Binder design against Cmr5

Target, CRISPR type III-B/RAMP module-associated protein Cmr5: MMNIDRLCAEIGFLIPREDIDVSKQENVIRKALAILSQEGIFAYIIYLESEGGNIKWDTGKEKIGDDEKSHRLITFYSAKLLNKLNKLNFPDEVFEPENEKIKLLLKGAEDRTDPDPLWNQLTKKLRNELTKSGSILEDIHQMFFIKQVLEQMLTYALYRARSLR

Starting minibinder: SKSKKSAKELIKEFFKDNPDDLKEVKSSGGSYKPLLKLLYKALAYGKKNGASMKDIVDEFFDFLRENR

Co-folded model of the target and the binder:
Amino acid sequence: MMNIDRLCAEIGFLIPREDIDVSKQENVIRKALAILSQEGIFAYIIYLESEGGNIKWDTGKEKIGDDEKSHRLITFYSAKLLNKLNKLNFPDEVFEPENEKIKLLLKGAEDRTDPDPLWNQLTKKLRNELTKSGSILEDIHQMFFIKQVLEQMLTYALYRARSLR
Amino acid sequence: SKSKKSAKELIKEFFKDNPDDLKEVKSSGGSYKPLLKLLYKALAYGKKNGASMKDIVDEFFDFLRENR
Repeated sequence: MMNIDRLCAEIGFLIPREDIDVSKQENVIRKALAILSQEGIFAYIIYLESEGGNIKWDTGKEKIGDDEKSHRLITFYSAKLLNKLNKLNFPDEVFEPENEKIKLLLKGAEDRTDPDPLWNQLTKKLRNELTKSGSILEDIHQMFFIKQVLEQMLTYALYRARSLR
Repeated sequence: SKSKKSAKELIKEFFKDNPDDLKEVKSSGGSYKPLLKLLYKALAYGKKNGASMKDIVDEFFDFLRENR
């Protein structure tokens, strides 16, 4: 049996990065934790896709900023954590090799084509796994467990982000 | 009996009938709260017309990405 607290700490510690603005990361993690806690898992996932994704249009900019990068990291590691706990059905290649996947995830587009295949696949699959018949959203015990696990992961991420100041 | 509309058709009708809401989402830069509000309206519309939550959410996001 894996130690869930240790797993939450290990994964949460990977969410903040030294190459992203420290204050922005901390604020994003704090807000994501608040939305998860107050509005639940579905709102959390929609929030993450909205703030990290390519549905922000009409800006003339094709690259993502540090706020978007932080939301994408939270999304990636939320999915990875739940997948390790056998709560999702992601193939391993979505997450591995991790360094290469993270690099692709954080890379912005140079134009208006669809330059984010990993991000778009990650967010669509996450939505589908949570909204399909028989999903965790239909099981109140799994909902509470998953919410608590994600909150614990984000709490460790917040501690790590504060340590990077 | 009346033919059942696909989730894709339902979402096209939904956005055609709610152009001001779509404009609000676009002008906010796809911000969380207007987007979530509009998604809940789309889910209610889809439920009335017998579409699954998964299909409505899929077509909603597909529509937004295709019509940026």

Every structure here is computed rather than measured, as is every verdict on whether a swap strengthens, weakens or maintains binding.

1. Problem: How does L64R/R68N compare with the starting binder? Solution: The pair is computed to be unfavorable. Binder L64 and R68 both rest against target W57, and R68 hydrogen-bonds to the backbone of target N54. Their replacements only graze target S50 and K56, and binder Y32 loses its backbone hydrogen bonds to target S50 and E51. Uncovering the tryptophan is a plausible cost. The start remains the running best.

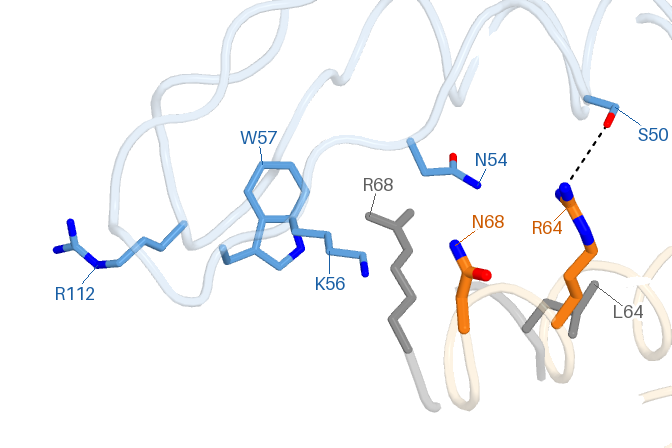
L64R/R68N near target S50, N54, K56 and W57, with old side chains gray, new ones orange and target residues blue. The close-ups each come from a single predicted structure, whose polar contacts are dashed; only those that persist from model to model count as bonds in the text.

2. Problem: What happens with K26R/L39P/Y40N/R68E? Solution: These swaps are computed to be strongly unfavorable, and no reliable pose emerges. In the running best, binder K26 and R68 touch target W57, L39 and Y40 cover target F42, and L39 also meets target I46. Proline lacks the amide hydrogen a helix needs, so L39P may distort helix 3, though any of the four could contribute.

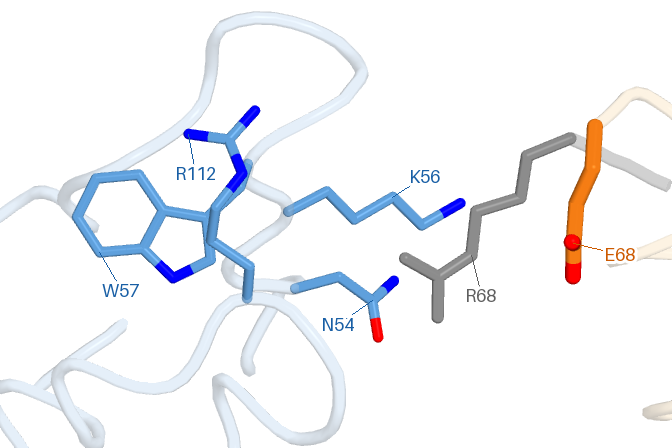
R68E beside target N54, K56, W57 and R112.

3. Problem: What is the effect of Y32F/V57S/R65H? Solution: This set is computed to be favorable and becomes the running best. Binder residue 32 gives up its hydrogen bond to target E39 and its backbone bond to E51, but adds target A43 and I46 to its packing on I35 and Y47. Without a hydroxyl, the ring may settle better into this nonpolar patch. Binder S57 only brushes target R127, where valine packed, and residue 65 moves from target N120 to W57. No single swap can claim the gain.

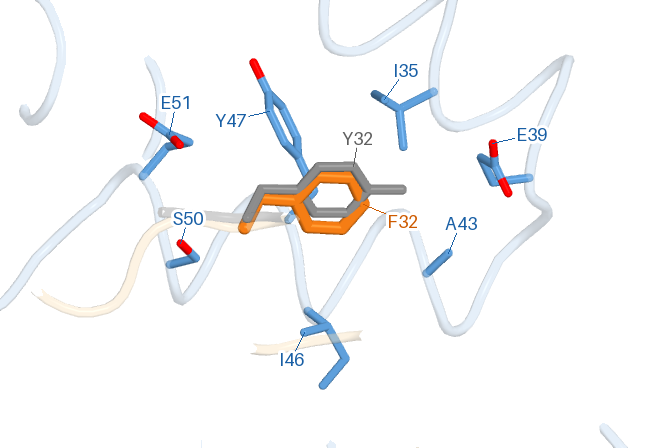
Y32F among target I35, E39, A43, I46 and Y47.

4. Problem: How does the binder fare with G29P/S31A/F32R/K54E? Solution: The combination is computed to be very unfavorable, with no dependable placement on the target. F32R puts a charge where the ring lay against target I35, A43, I46 and Y47, a likely penalty. K54E reverses a charge beside target N128, T131 and K132. Binder G29 and S31 had little contact, but replacing them may reshape their loop.

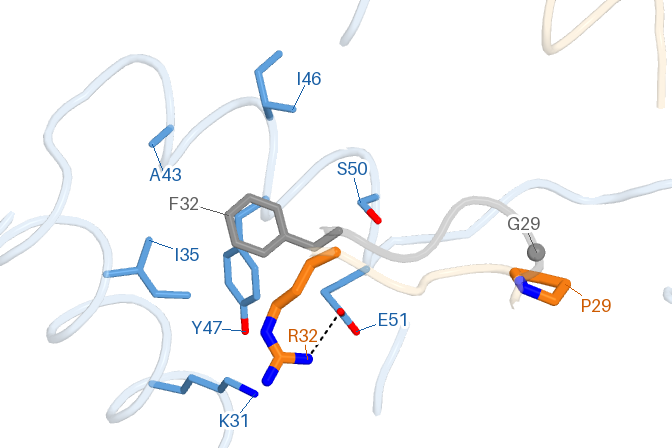
G29P/F32R with target I35, A43, I46, Y47 and S50.

5. Problem: What does H65K/R68A do? Solution: It is computed to be unfavorable. Binder residue 65 leaves target W57 and forms a salt bridge with target E49, but also approaches the like charge of target R127, which may offset that attraction. Binder residue 68 shifts from target K56 to W57. Elsewhere, binder G30 loses its backbone hydrogen bond to target S50, and binder K54 lets go of target K132.

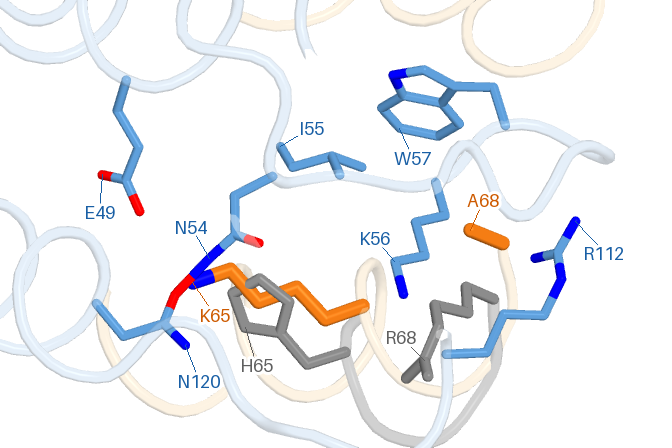
H65K/R68A near target E49, K56, W57 and N120.

6. Problem: Where does L35V/L36Y/Y45F/K54M leave the design? Solution: With a change computed to be favorable, this variant takes over as the running best. Binder Y36 keeps the leucine's contacts with target A43 and I46 and also reaches target F42. Binder M54 lies along target N128, T131 and K132 as lysine did, without a positive charge beside K132. Either could help. Binder residue 35 trades target I46 for I55, while residue 45 makes no lasting contact. Binder F32 gains packing and a backbone hydrogen bond with target E51, and S57 settles against target R127, although G30 loses its bond to target S50.

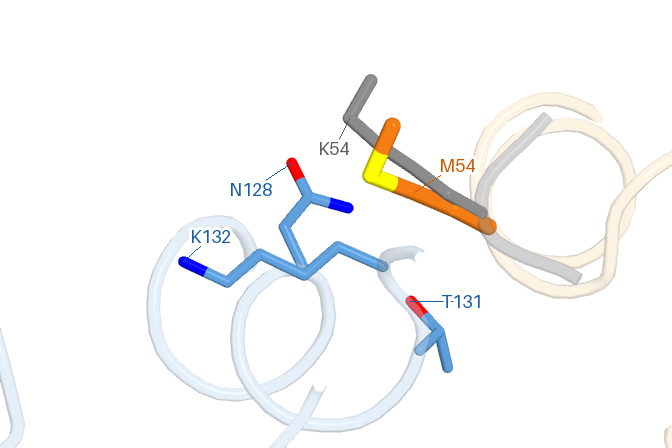
K54M alongside target N128, T131 and K132.

7. Problem: What follows from G29L/M54N/R68F? Solution: The trio is computed to be markedly unfavorable. Binder L29 gains packing on target K56, and binder N54 hydrogen-bonds to target T131 but no longer reaches K132. Binder residue 68 exchanges packing on target W57 and a salt bridge with D114 for a backbone hydrogen bond to R112. Binder M53 also slips off target F42. The new contacts apparently fail to repay those lost.

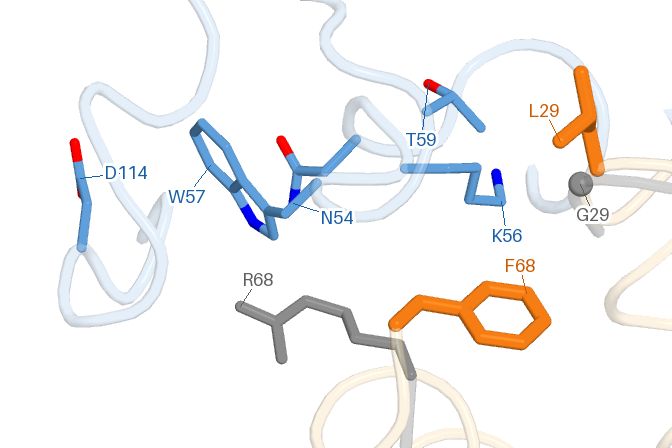
G29L/R68F near target K56, W57 and D114.

8. Problem: How does S31A/F32L/N67I perform? Solution: These swaps are computed to be highly unfavorable and leave the pose uncertain. Binder F32 had spanned target I35, A43, I46, Y47 and E51, and leucine, though nonpolar, may be too small to do the same. Binder N67 had a backbone hydrogen bond to target W57, and S31 only skimmed target S50 and E51, so the cause is not isolated.

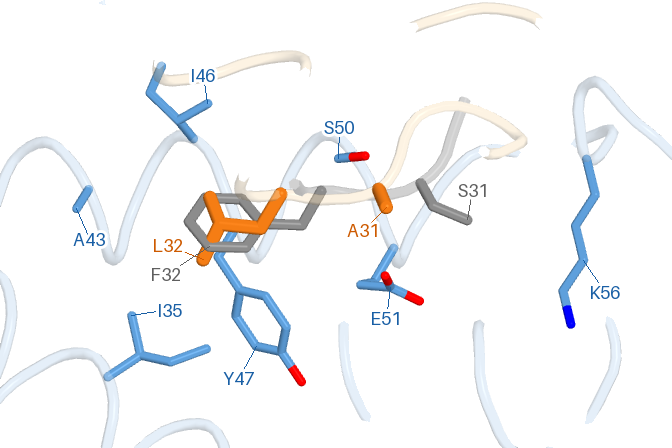
S31A/F32L with target I35, I46, Y47, S50 and E51.

9. Problem: What comes of K26R/G30E/S57N? Solution: The result is computed to be strongly unfavorable, and the binder finds no convincing position. Binder K26 had leaned on target W57, and binder S57 on target R127. Binder G30 made only glancing contacts, but glycine permits backbone angles that glutamate resists, so loop strain is one possible explanation.

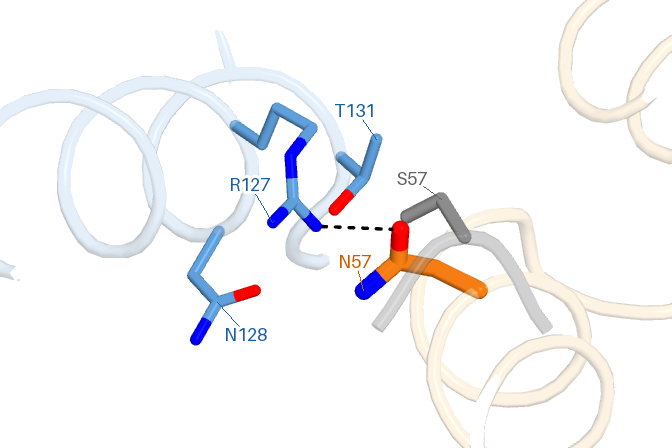
S57N next to target R127, N128 and T131.

10. Problem: What about K26Y/Y36E/F61A? Solution: This set is computed to be very unfavorable, with no trustworthy model of the complex. It removes two binder rings: Y36, against target F42, A43 and I46, and F61, against target I46, E49 and R127. A carboxylate and a methyl group probably cover that surface poorly. K26Y also alters a contact with target W57.

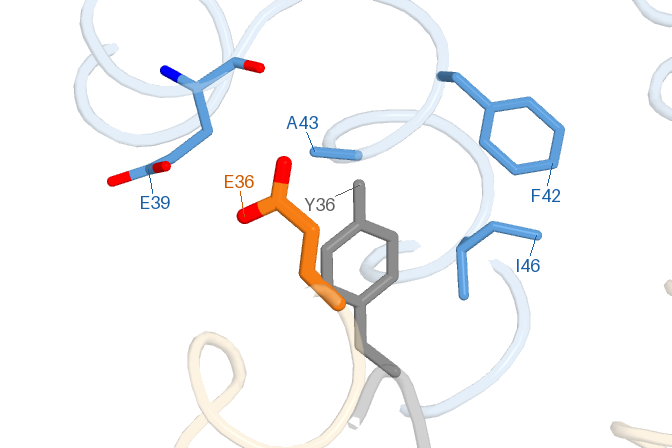
Y36E facing target E39, F42, A43 and I46.

11. Problem: How does F32Y/Y36L/M54K/H65K compare with the running best? Solution: It is computed to be unfavorable. Binder Y32 recovers the hydrogen bond to target E39 but stops packing on A43, I46 and E51, and binder L36 falls short of target F42. Binder K54 keeps the methionine's partners and adds a backbone bond with target T131. Binder K65 replaces histidine's hydrogen bonds to target N54 and D114 with one to N120, again near target R127. The lost packing and the charge repulsion may outweigh the new bonds.

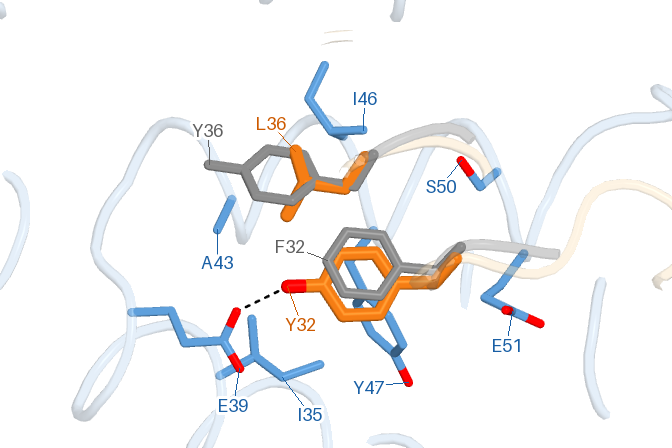
F32Y/Y36L among target I35, E39, A43, I46 and Y47.

12. Problem: What is the outcome of F32H/V35D? Solution: The pair is computed to be sharply unfavorable, and no credible pose is found. Binder F32 had covered the patch around target I46 and Y47, while binder V35 touched target I55. Both replacements are more polar, and shedding their water to face nonpolar side chains is probably costly.

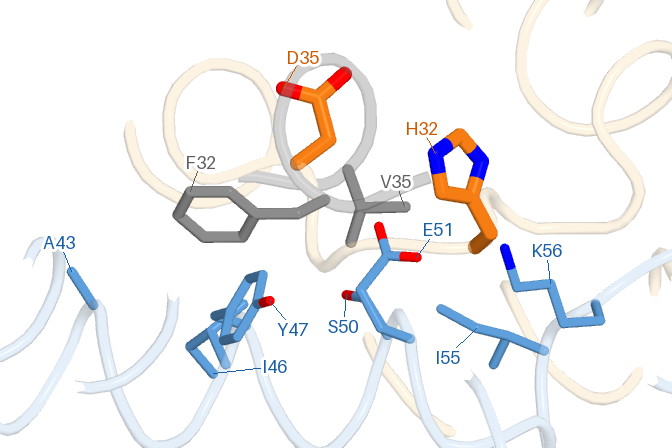
F32H/V35D laid onto the earlier design's pose, near target I46, Y47 and I55.

13. Problem: What does V35L/Y36L/M54K/H65K bring? Solution: The change is computed to be unfavorable, even with F32 retained. Binder L35 adds target S50 to its contact with I55, but L36 misses target F42 and K54 misses target K132. Binder K65 holds no steady partner in place of histidine's hydrogen bonds, and F32 loses its packing on target E51. This supports keeping the round 6 swaps, although H65K clouds the comparison.

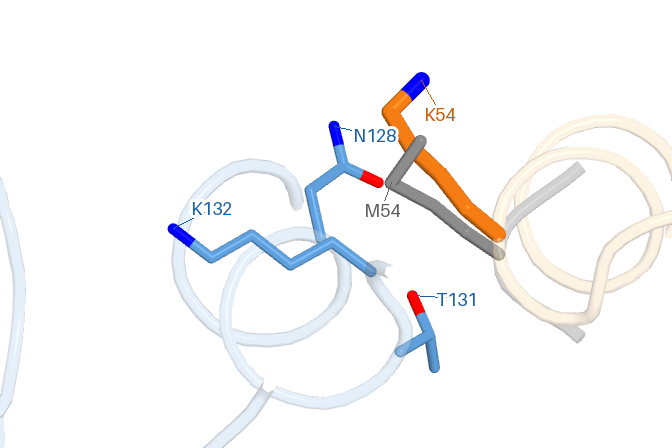
M54K beside target N128, T131 and K132.

14. Problem: How does the design respond to F32Y/L43A/L64E/R68W? Solution: These swaps are computed to be heavily unfavorable, leaving no well-defined pose. Binder L43 had touched target F42, L64 and R68 had rested on target W57, and R68 had paired with target D114. Tyrosine at binder position 32 allowed a pose in earlier designs, so the other swaps, which disturb the cover on two target rings, probably contribute.

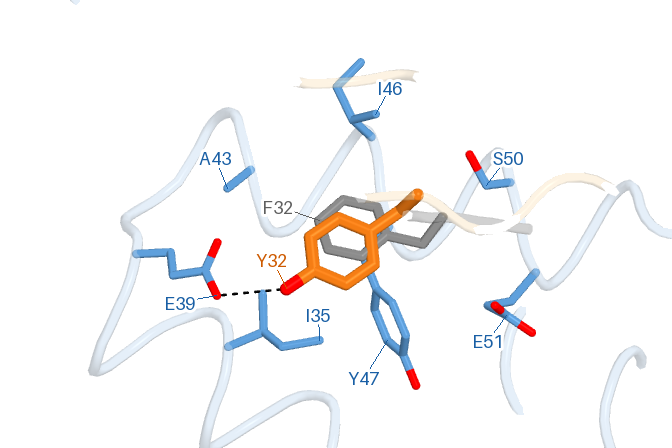
F32Y with target I35, E39, A43, I46 and Y47.

15. Problem: What results from F32Y/Y36L/L39F? Solution: The set is computed to be strongly unfavorable. Binder Y32 again bonds to target E39 while giving up A43, I46 and E51. Binder residues 36, 39 and 53 all lose target F42, though F39 keeps I46, and binder S57 comes off target R127. The larger ring at 39 may fit poorly, and the reduced cover on F42 is a likely cost.

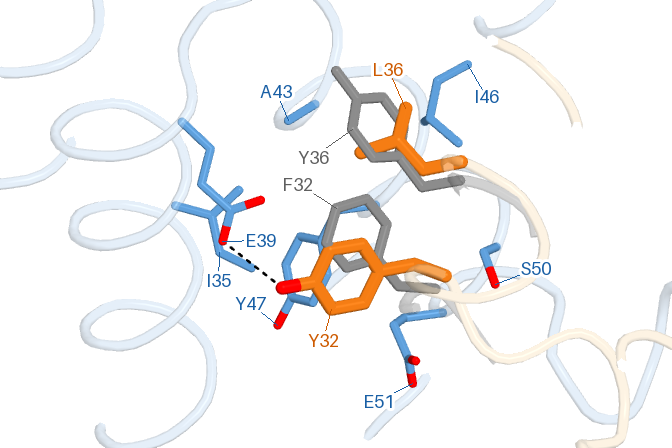
F32Y/Y36L near target I35, E39, A43, I46 and Y47.

16. Problem: What difference does Y40K/D58N make? Solution: The pair is computed to be favorable and is carried forward as the running best. Binder residue 40 has no steady target contact before or after. Binder N58 keeps aspartate's hydrogen bond to target N128 but gives up the salt bridge with target R127. The contacts do not explain the gain.

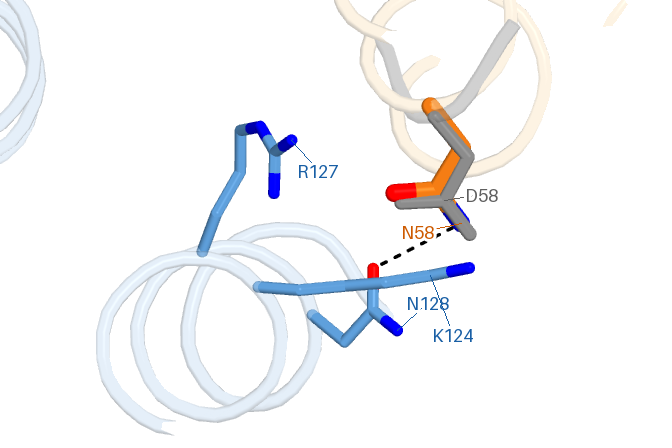
D58N beside target K124, R127 and N128.

17. Problem: How does V25I/K26R/G30Y/N58Y turn out? Solution: It is computed to be very unfavorable. Binder residues 25 and 26 both lose target W57, and Y30 merely grazes target S50. Binder Y58 drops the hydrogen bond to target N128, and S57 loses its packing on target R127. The larger side chains seem to loosen both ends of the interface.

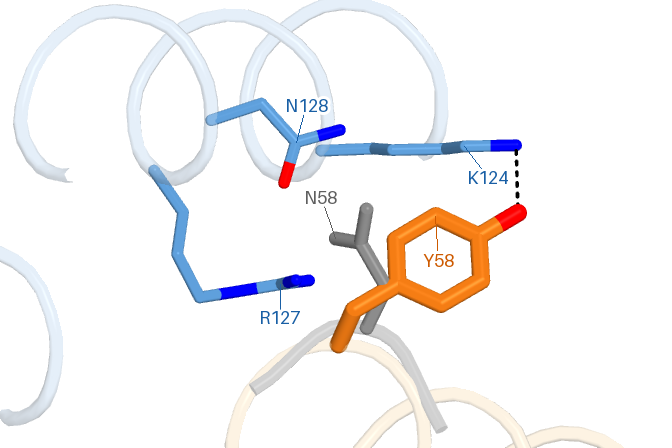
N58Y near target K124, R127 and N128.

18. Problem: What happens with S31A/S57Y? Solution: The two swaps are computed to be strongly unfavorable. Binder residue 31 still just skims target S50 and E51. Binder Y57 adds target F42, I46 and T131 to serine's contact with R127, but binder Y36 and L39 lose F42. The tyrosine appears to displace useful packing, though S31A may share the blame.

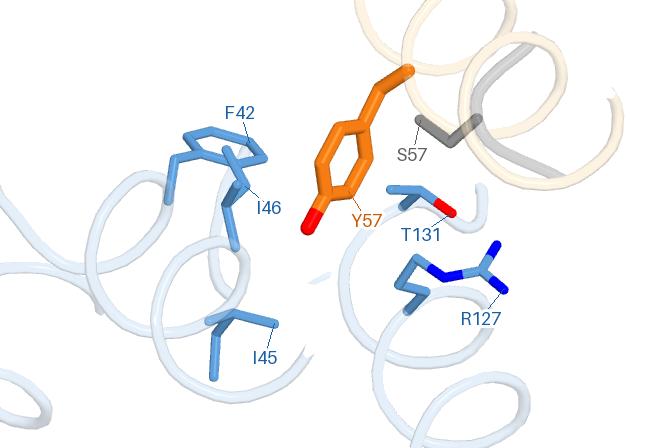
S57Y among target F42, I45, I46, R127 and T131.

The overall best is the round 16 design, which carries the swaps from rounds 3, 6 and 16. It is computed to be far more favorable than the start, and its interface is predicted with confidence.

Final binder: SKSKKSAKELIKEFFKDNPDDLKEVKSSGGSFKPVYKLLKKALAFGKKNGASMMDISNEFFDFLHENR

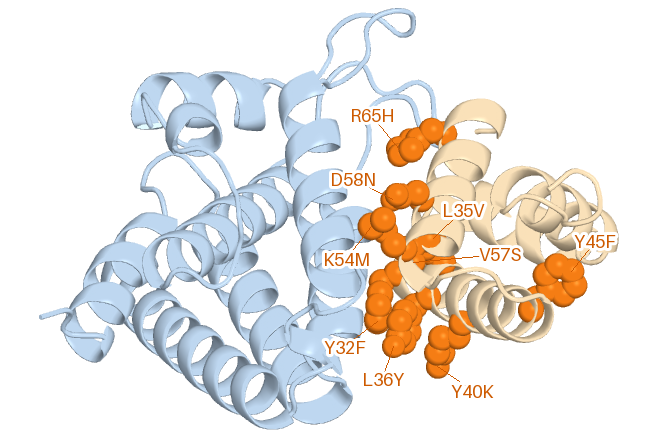
The whole final complex, with the target pale blue, the binder pale orange and side chains that differ from the start as orange spheres.

What does Cmr5 want from a binder? The predictions favor a nonpolar core over target I35, F42, A43, I46 and Y47, built from phenylalanine at binder position 32, tyrosine at 36, leucines at 39 and 43, methionine at 53 and phenylalanine at 61. Along target R127 to K132, they favor methionine at binder position 54, a small serine at 57 and a hydrogen-bonding asparagine at 58. At the other edge, binder V25, K26, L64 and R68 cover target W57.

The predictions disfavor variants with charged or polar replacements in the core, proline in helix 3, bulky rings at 39, 57 or 58, lysine in place of histidine at 65, or changes to the binder's G29 to S31 loop. Since every round combines swaps, these preferences are inferred from patterns across rounds. Overall, they favor keeping target F42, I46 and W57 covered over adding a hydrogen bond or salt bridge at the expense of that packing.